Design review of a minibinder against a Bacillales kinase

The target is a kinase from Bacillales, or possibly one domain of it. Its binding site spans several helices and loops, mixing charged, polar and hydrophobic side chains.

Target sequence: MSKVILIRGKAGTGKSTLSKALGKKLNVMILHKDDIYDTVAAFINNHGDRNKICFDLLHKILISSLNSRVDIIIDFGYNNLDDVEKVKTWVEQHDGEWKSIMCTCDDKVWAERLNQRKSNPLPNQLLTDVEDLKKHYSNVRTGILEEELVLDTSLDINHLVNQAVNYIIKK

Starting 70-residue binder: GVDYTGFNEEETEAVKAFVEYLKKTGLERLLKYMSRKTLLDLGKEYASTGGKYWDDDSSLIFIWQRILNQ

Predicted complex (target, then binder):
């Protein structure tokens, strides 16, 4: 039975860093949403179209992984719990094993990481708009999926990887 | 309010839909950083997919990058 391991959470919470460390530890391929998005961005200007491609390709790759009985890590935001529940159900209906890890961090760490990712935004503007950024995510049904591992990514990466591995191998 | 002077009917509808998206998602304050051209461009992009796929975690970063590059 192949495992589908979702690493999810808000932008800037360290999903990619954890995914890379975990994939190396487990010797498991990682599919990063941002790799797809950035690749097609040179040819497609529309944000909605770029995202559609990301999710359409995700589903095609998941079918391939499940049919080949190969494990995969997927680094996708999936902040809307309804969408997480749908993809989990779909994976299990295709005889896959589902594991989900939610990356979180303190609001101040989150704001600082978002600011650094933007390479030289006006610091006063970004810092004063943190509440607007929080409100962006409040419009969707957020939450923790049943039996999901929640990790504070402000902690040591080796500790986080150890927790994630223990969670993933657990029946 | 947003000033729709100079937008045709289709453009006005597109920008209104995008402004409603910003209000619903708590991003209305980003309007004060947008030029009229940026607002129009984003409105057209939003409307072209009927607003689909804009509730993803990348949308905020995309809008902010557009503002920084205007």
């Amino acid at each position: 039975m192949s495992k589908v391991i979702l690493i999810r959470g808000k932008a800037g919470t360290g999903k990619s860093t954890l995914s890379k460390a975990l994939g190396k530890k487990l010797n498991v391929m990682i599919l990063h949403k941002d790799d797809i998005y950035d690749t097609v961005a040179a040819f497609i200007n529309n944000h909605g179209d770029r995202n559609k491609i990301c999710f359409d390709l995700l589903h095609k790759i998941l079918i391939s992984s499940l049919n080949s009985r190969v494990d995969i890590i997927i680094d996708f935001g999936y902040n809307n719990l309804d969408d997480v529940e749908k993809v989990k159900t779909w994976v299990e209906q295709h005889d896959g094993e589902w594991k989900s890890i939610m990356c979180t961090c303190d609001d101040k760490v989150w704001a600082e990481r978002l600011n650094q990712r933007k390479s030289n935004p006006l610091p006063n503007q970004l810092l004063t708009d943190v509440e607007d950024l929080k409100k962006h995510y409040s419009n969707v049904r957020t939450g923790i999926l049943e039996e999901e591992l929640v990790l504070d990514t402000s902690l040591d990466i080796n500790h986080l990887v150890n927790q994630a591995v223990n969670y993933i191998i657990k029946k | 309010g947003v000033d729709y002077t100079g937008f045709n009917e289709e453009e006005t509808e597109a920008v209104k839909a995008f402004v409603e998206y910003l209000k619903k998602t708590g991003l209305e304050r980003l309007l004060k950083y947008m030029s009229r051209k940026t607002l129009l461009d984003l409105g057209k992009e939003y409307a072209s997919t009927g607003g689909k796929y804009w509730d993803d975690d990348s949308s905020l970063i995309f809008i902010w990058q557009r503002i920084l590059n205007q």

At the start, binder helices 1 and 2 lie near target D129, D132 and H136. Helix 3 and the following loop meet the target stretch from N46 to K52, while helix 4 reaches target A11, K33, H47 and K118. All structures and binding effects described here are computed, not measured. Each trial mutates the current lead, initially the starting binder, and is compared with it.

1. W54S/D57Y replaces a loop tryptophan resting on target H47 and a helix 4 aspartate that pairs with target K15 and touches Y137. Predicted affinity declines. The variant cannot be placed confidently. Losing the ring or the charge could be responsible, but the pair does not separate them.

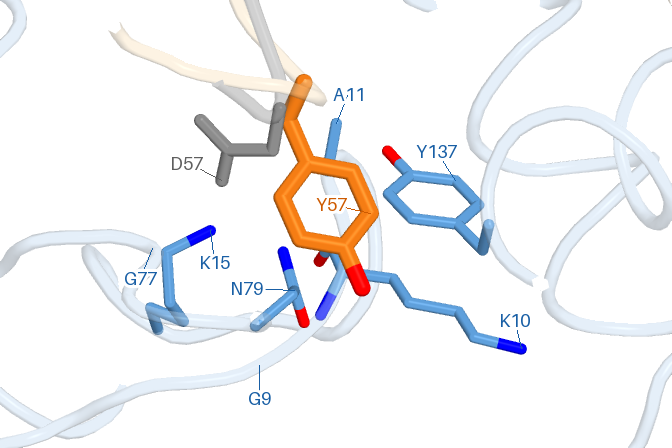
D57Y overlaid on the earlier pose near target A11, K15 and Y137, with the old side chain gray, the new one orange and target residues blue. Only one of the repeated predictions is pictured each time, with dashes for its possible hydrogen bonds; a bond that most other predictions lack is treated as absent in the text.

2. F62N changes a helix 4 ring lying against target H47. Per the model, it probably does not alter affinity. The asparagine still touches H47, suggesting that this contact does not require a ring. The current lead keeps F62.

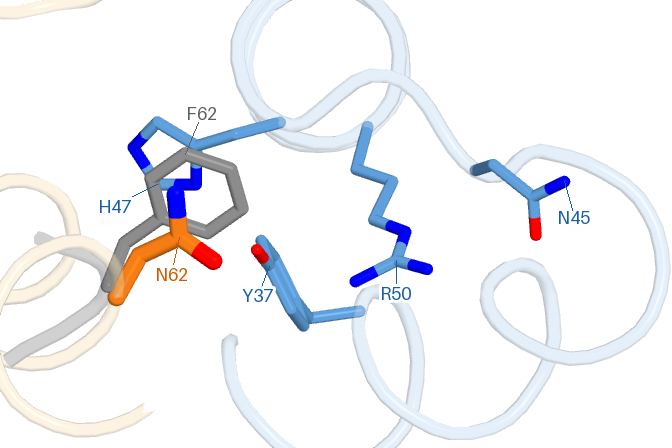
F62N beside target Y37, N45, H47 and R50.

3. L60I reshapes a helix 4 side chain that contacts target L133. In this binder, it leaves predicted binding about the same and is not retained. Isoleucine only grazes L133, while binder D56 gains a hydrogen bond to target N51, so small changes may cancel.

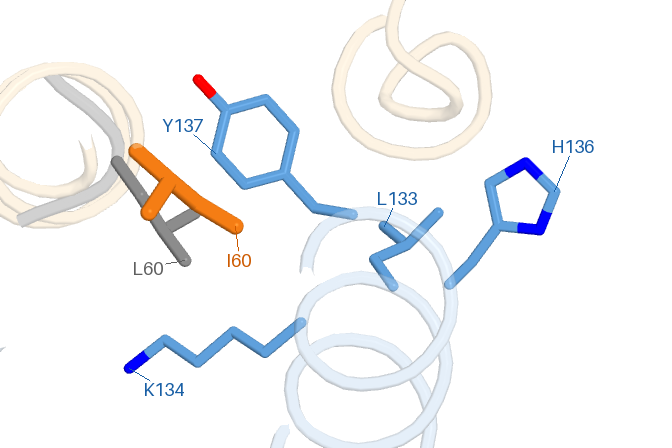
L60I near target L133, H136 and Y137.

4. Y33T/Y53S shortens two tyrosines. Y33, in helix 2, touches target Q125 and hydrogen-bonds to D129; Y53, in the loop, covers target G48, N51 and K52. With both mutations, the binder is expected to bind less tightly. No reliable pose emerges, and lost aromatic surface at either position could explain the decline.

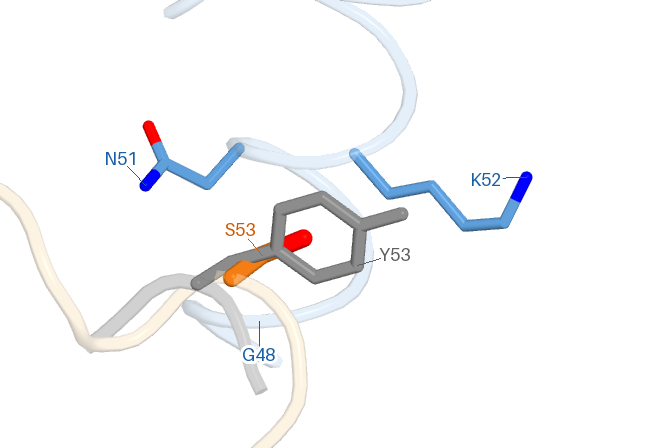
Y53S with target G48, N51 and K52.

5. D57E lengthens the acid that meets target K15 and Y137. It is expected to leave the strength of the complex unchanged, and D57 stays. Glutamate preserves the K15 salt bridge and hydrogen-bonds to the target A11 backbone, so extra length seems tolerable when the carboxylate remains.

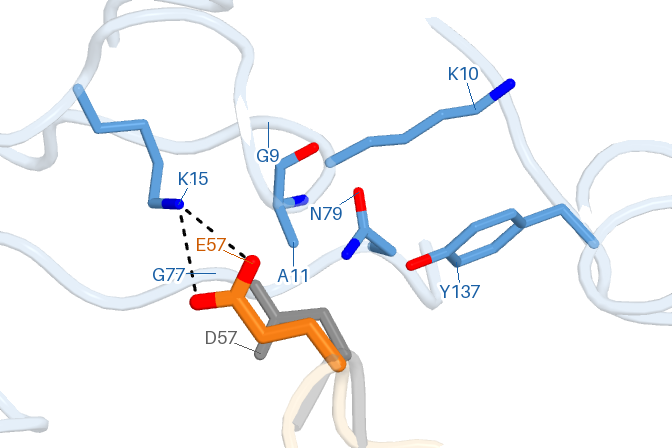
D57E among target A11, K15, N79 and Y137.

6. F62Y adds a hydroxyl to the ring against target H47. The variant's predicted engagement with the target intensifies, and it becomes the current lead. Tyrosine keeps that contact, binder E45 gains a hydrogen bond to the H47 backbone, and binder D55 no longer sits close to target D83. The benefit may therefore be indirect.

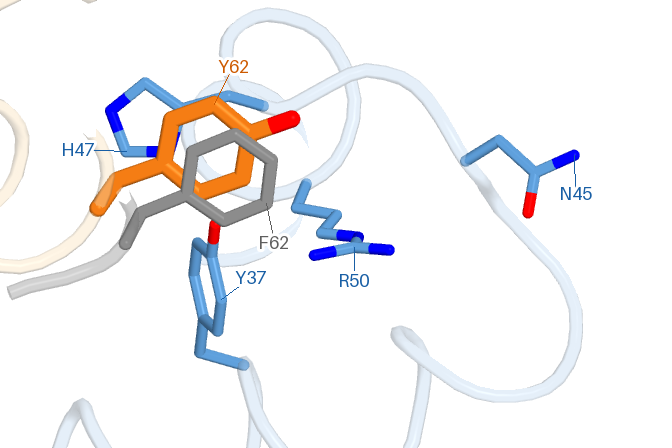
F62Y beside target Y37, N45, H47 and R50.

7. R29H/S59F alters a helix 2 arginine salt-bridged to target D132 and a helix 4 serine hydrogen-bonded to target H47. Predicted affinity falls far below the current lead's. The pose is uncertain. A mostly neutral histidine may forfeit the salt bridge, and phenylalanine may crowd H47, but neither is tested alone.

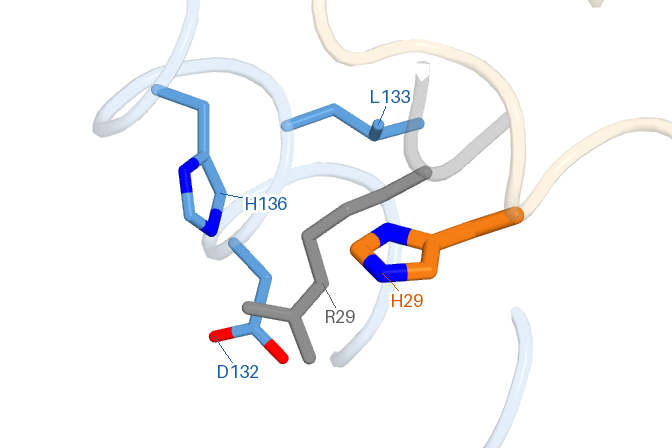
R29H near target D132, L133 and H136.

8. D57H replaces an aspartate that now hydrogen-bonds to target N79 and the A11 backbone and touches Y137. Per the model, it probably lowers affinity. No dependable structure results. Since glutamate is tolerated earlier, the likely requirement is a carboxylate, which suits backbone amides and a nearby lysine.

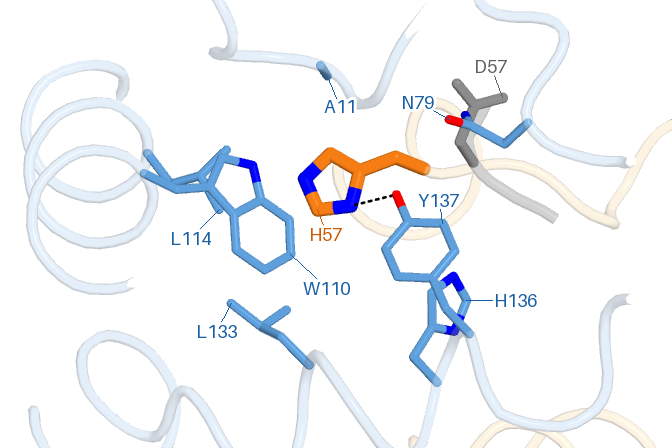
D57H with target A11, N79 and Y137.

9. E45T/L60F changes a helix 3 glutamate that touches target N46 and bonds to the H47 backbone, plus a leucine now lacking a consistent partner. In this binder, the pair sharply reduces predicted binding. Its contacts are unresolved; the missing acid, the bulky ring or both may be at fault.

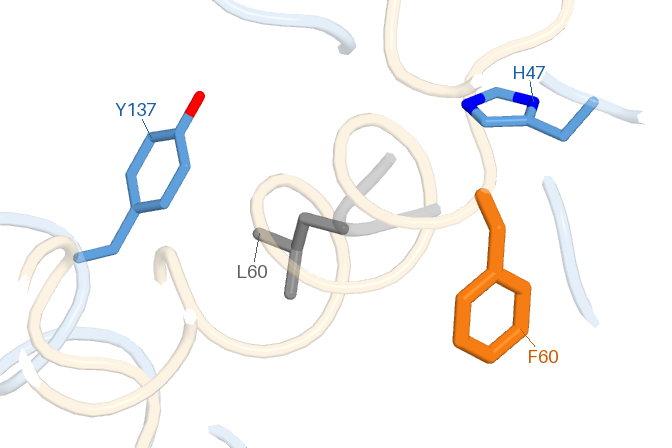
L60F overlaid on the earlier pose near target H47 and Y137.

10. Y53D/W54Q replaces neighboring loop aromatics, the first lying over target G48, N51 and K52, the second against H47. With these mutations, the binder is expected to bind much less tightly. It has no well-defined pose. Together with trials 1 and 4, this suggests that the loop's rings help seat the binder.

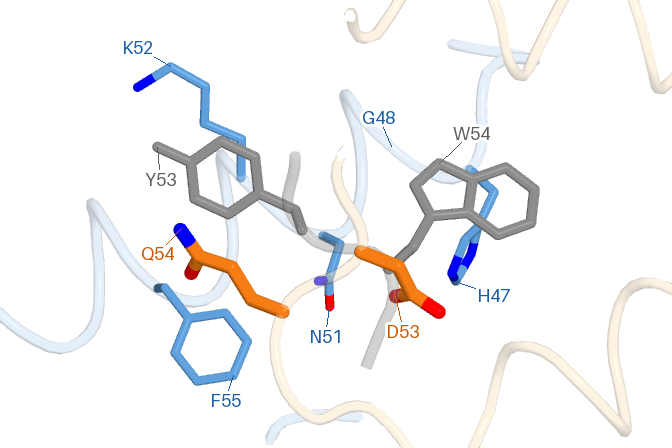
Y53D/W54Q with target H47, G48, N51, K52 and F55.

11. T49R puts a long, charged side chain where helix 3 meets target G48. It is expected to weaken the complex greatly. The new contacts cannot be assigned. Glycine lets a partner approach closely, so arginine plausibly has too little room.

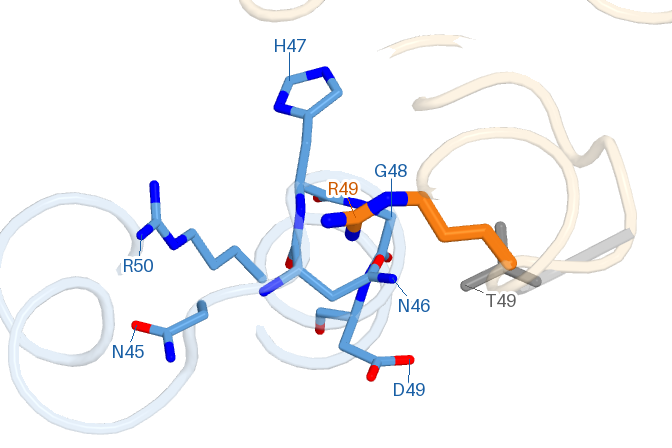
T49R overlaid on the earlier pose near target H47, G48 and D49.

12. G26T/Y62Q changes a loop glycine with no regular target contact and the tyrosine on target H47. The variant's predicted engagement fades. T26 reaches target K135 and the H136 backbone, and Q62 touches target Y37 and H47, contacts that do not explain the decline. Binder D55 again approaches target D83, however, and losing the tyrosine or glycine's flexibility may also cost something.

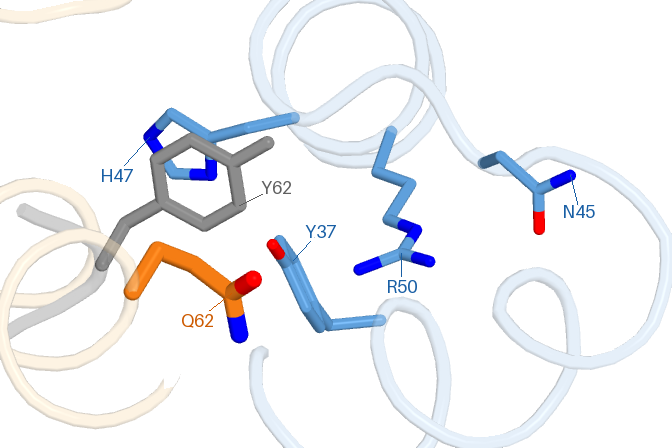
Y62Q beside target Y37, N45, H47 and R50.

13. E45D/L60V shortens both the acid at target N46 and H47 and the leucine without a steady partner. Predicted affinity improves, and both mutations join the current lead. D45 hydrogen-bonds to the backbone of target H47 and G48, while V60 nestles against target L133 and H136. Binder T25 also regains a backbone hydrogen bond with H136. Shorter side chains may allow a closer fit, though neither mutation earns the credit alone.

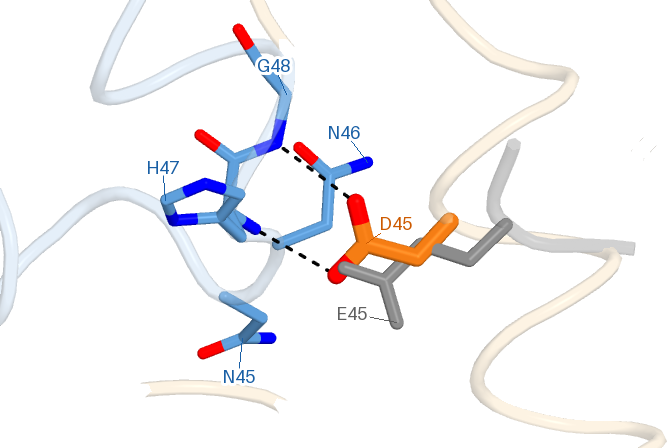
E45D with target N45, N46, H47 and G48.

14. S58K replaces a helix 4 serine hydrogen-bonded to target K33 and N51. Per the model, it probably lowers affinity. Lysine forms salt bridges with target D34 and D38, but the binder shifts, and its T25 and L27 lose target H136. The new charge pairs apparently fail to repay that disruption.

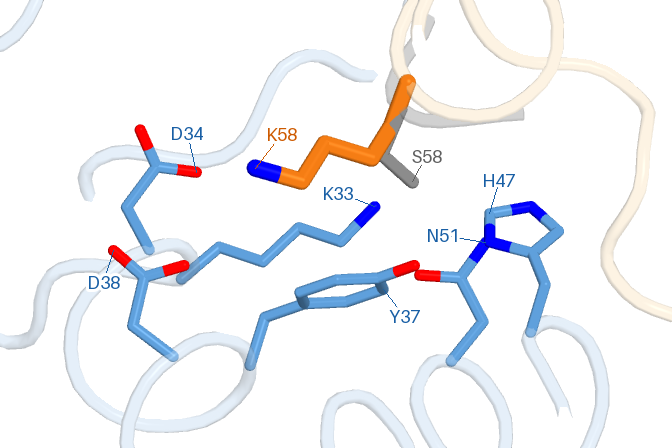
S58K among target K33, D34, Y37, D38, H47 and N51.

15. W54T/D57H removes the ring on target H47 and the acid engaging target A11, N79 and Y137. In this binder, the pair greatly reduces predicted binding. No trustworthy pose is available. D57H alone is unfavorable in trial 8, and removing the tryptophan may add to the cost.

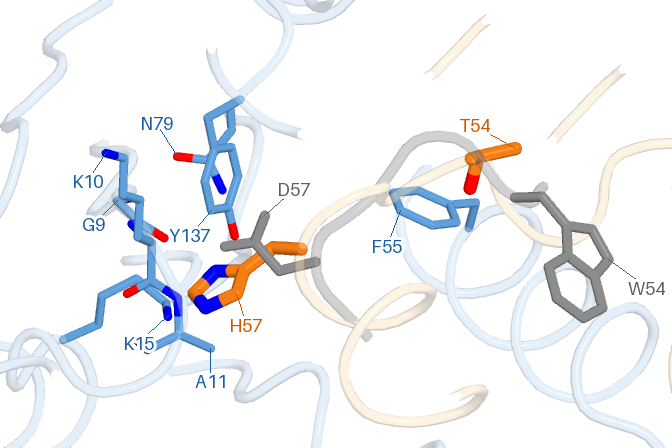
W54T/D57H overlaid on the earlier pose near target A11, K15, F55, N79 and Y137.

16. D55N/L68K changes a loop aspartate near target D83 and a helix 4 leucine against target K118. With this pair, the binder is expected to bind far more tightly, and it becomes the current lead. N55 hydrogen-bonds to target N51, while K68 touches target Q125 but lies near the similarly charged K118. Trading acid repulsion for a hydrogen bond is a plausible reason, although the two contributions are not separated.

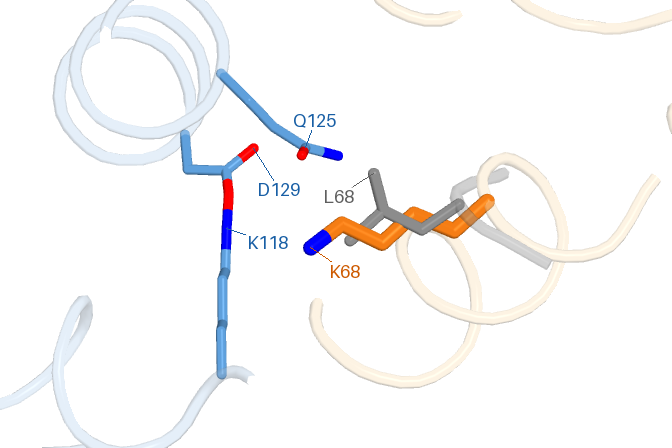
L68K near target K118, Q125 and D129.

17. W64K replaces a helix 4 tryptophan now lying against target D129, D132 and L133. It is expected to strengthen the complex and is carried forward. Lysine forms salt bridges with both aspartates, which suggests that this acidic patch suits a positive charge better than a large ring.

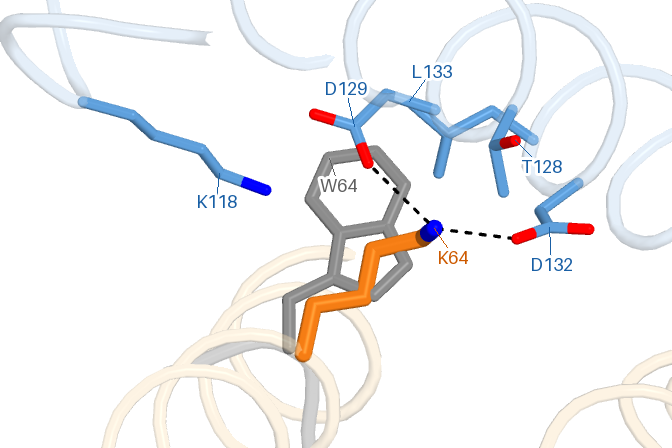
W64K with target D129, D132 and L133.

The best design overall is E45D/D55N/L60V/F62Y/W64K/L68K. It has a confidently modelled interface and is predicted to bind far better than the start.

Final sequence: GVDYTGFNEEETEAVKAFVEYLKKTGLERLLKYMSRKTLLDLGKDYASTGGKYWNDDSSVIYIKQRIKNQ

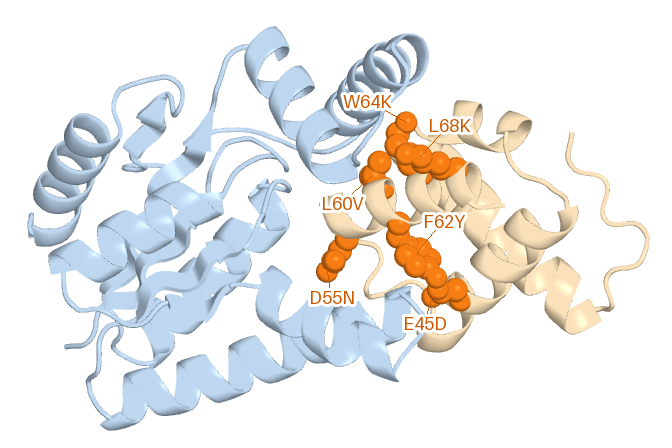
The final complex, with the target pale blue, the binder pale orange and side chains that differ from the start as orange spheres.

Along target N45 to F55, the predictions favor compact polar residues flanked by aromatics. Binder D45 bonds to the target backbone, S48 to N46, and a neutral N55 to N51, while T49 fits against G48. Binder Y53 and W54 supply broad packing, though they are only tested in paired mutations. Tyrosine is the preferred residue tried at 62, where it rests on target H47 and, in the final complex, hydrogen-bonds to the N45 backbone.

At the start of helix 4, the predictions favor an acid at binder position 57 and small hydrogen-bonding residues at 58 and 59, with neighboring D56 paired to target K33. Along target D129 to H136, they favor positive charges at binder positions 29 and 64 and a modest aliphatic residue at 60, with T25 and L27 holding target H136. They disfavor bulk at binder positions 49 and 58, and possibly 59 and 60, as well as losing the acid at 57, stripping the loop of its aromatics and, probably, leaving an acid beside target D83.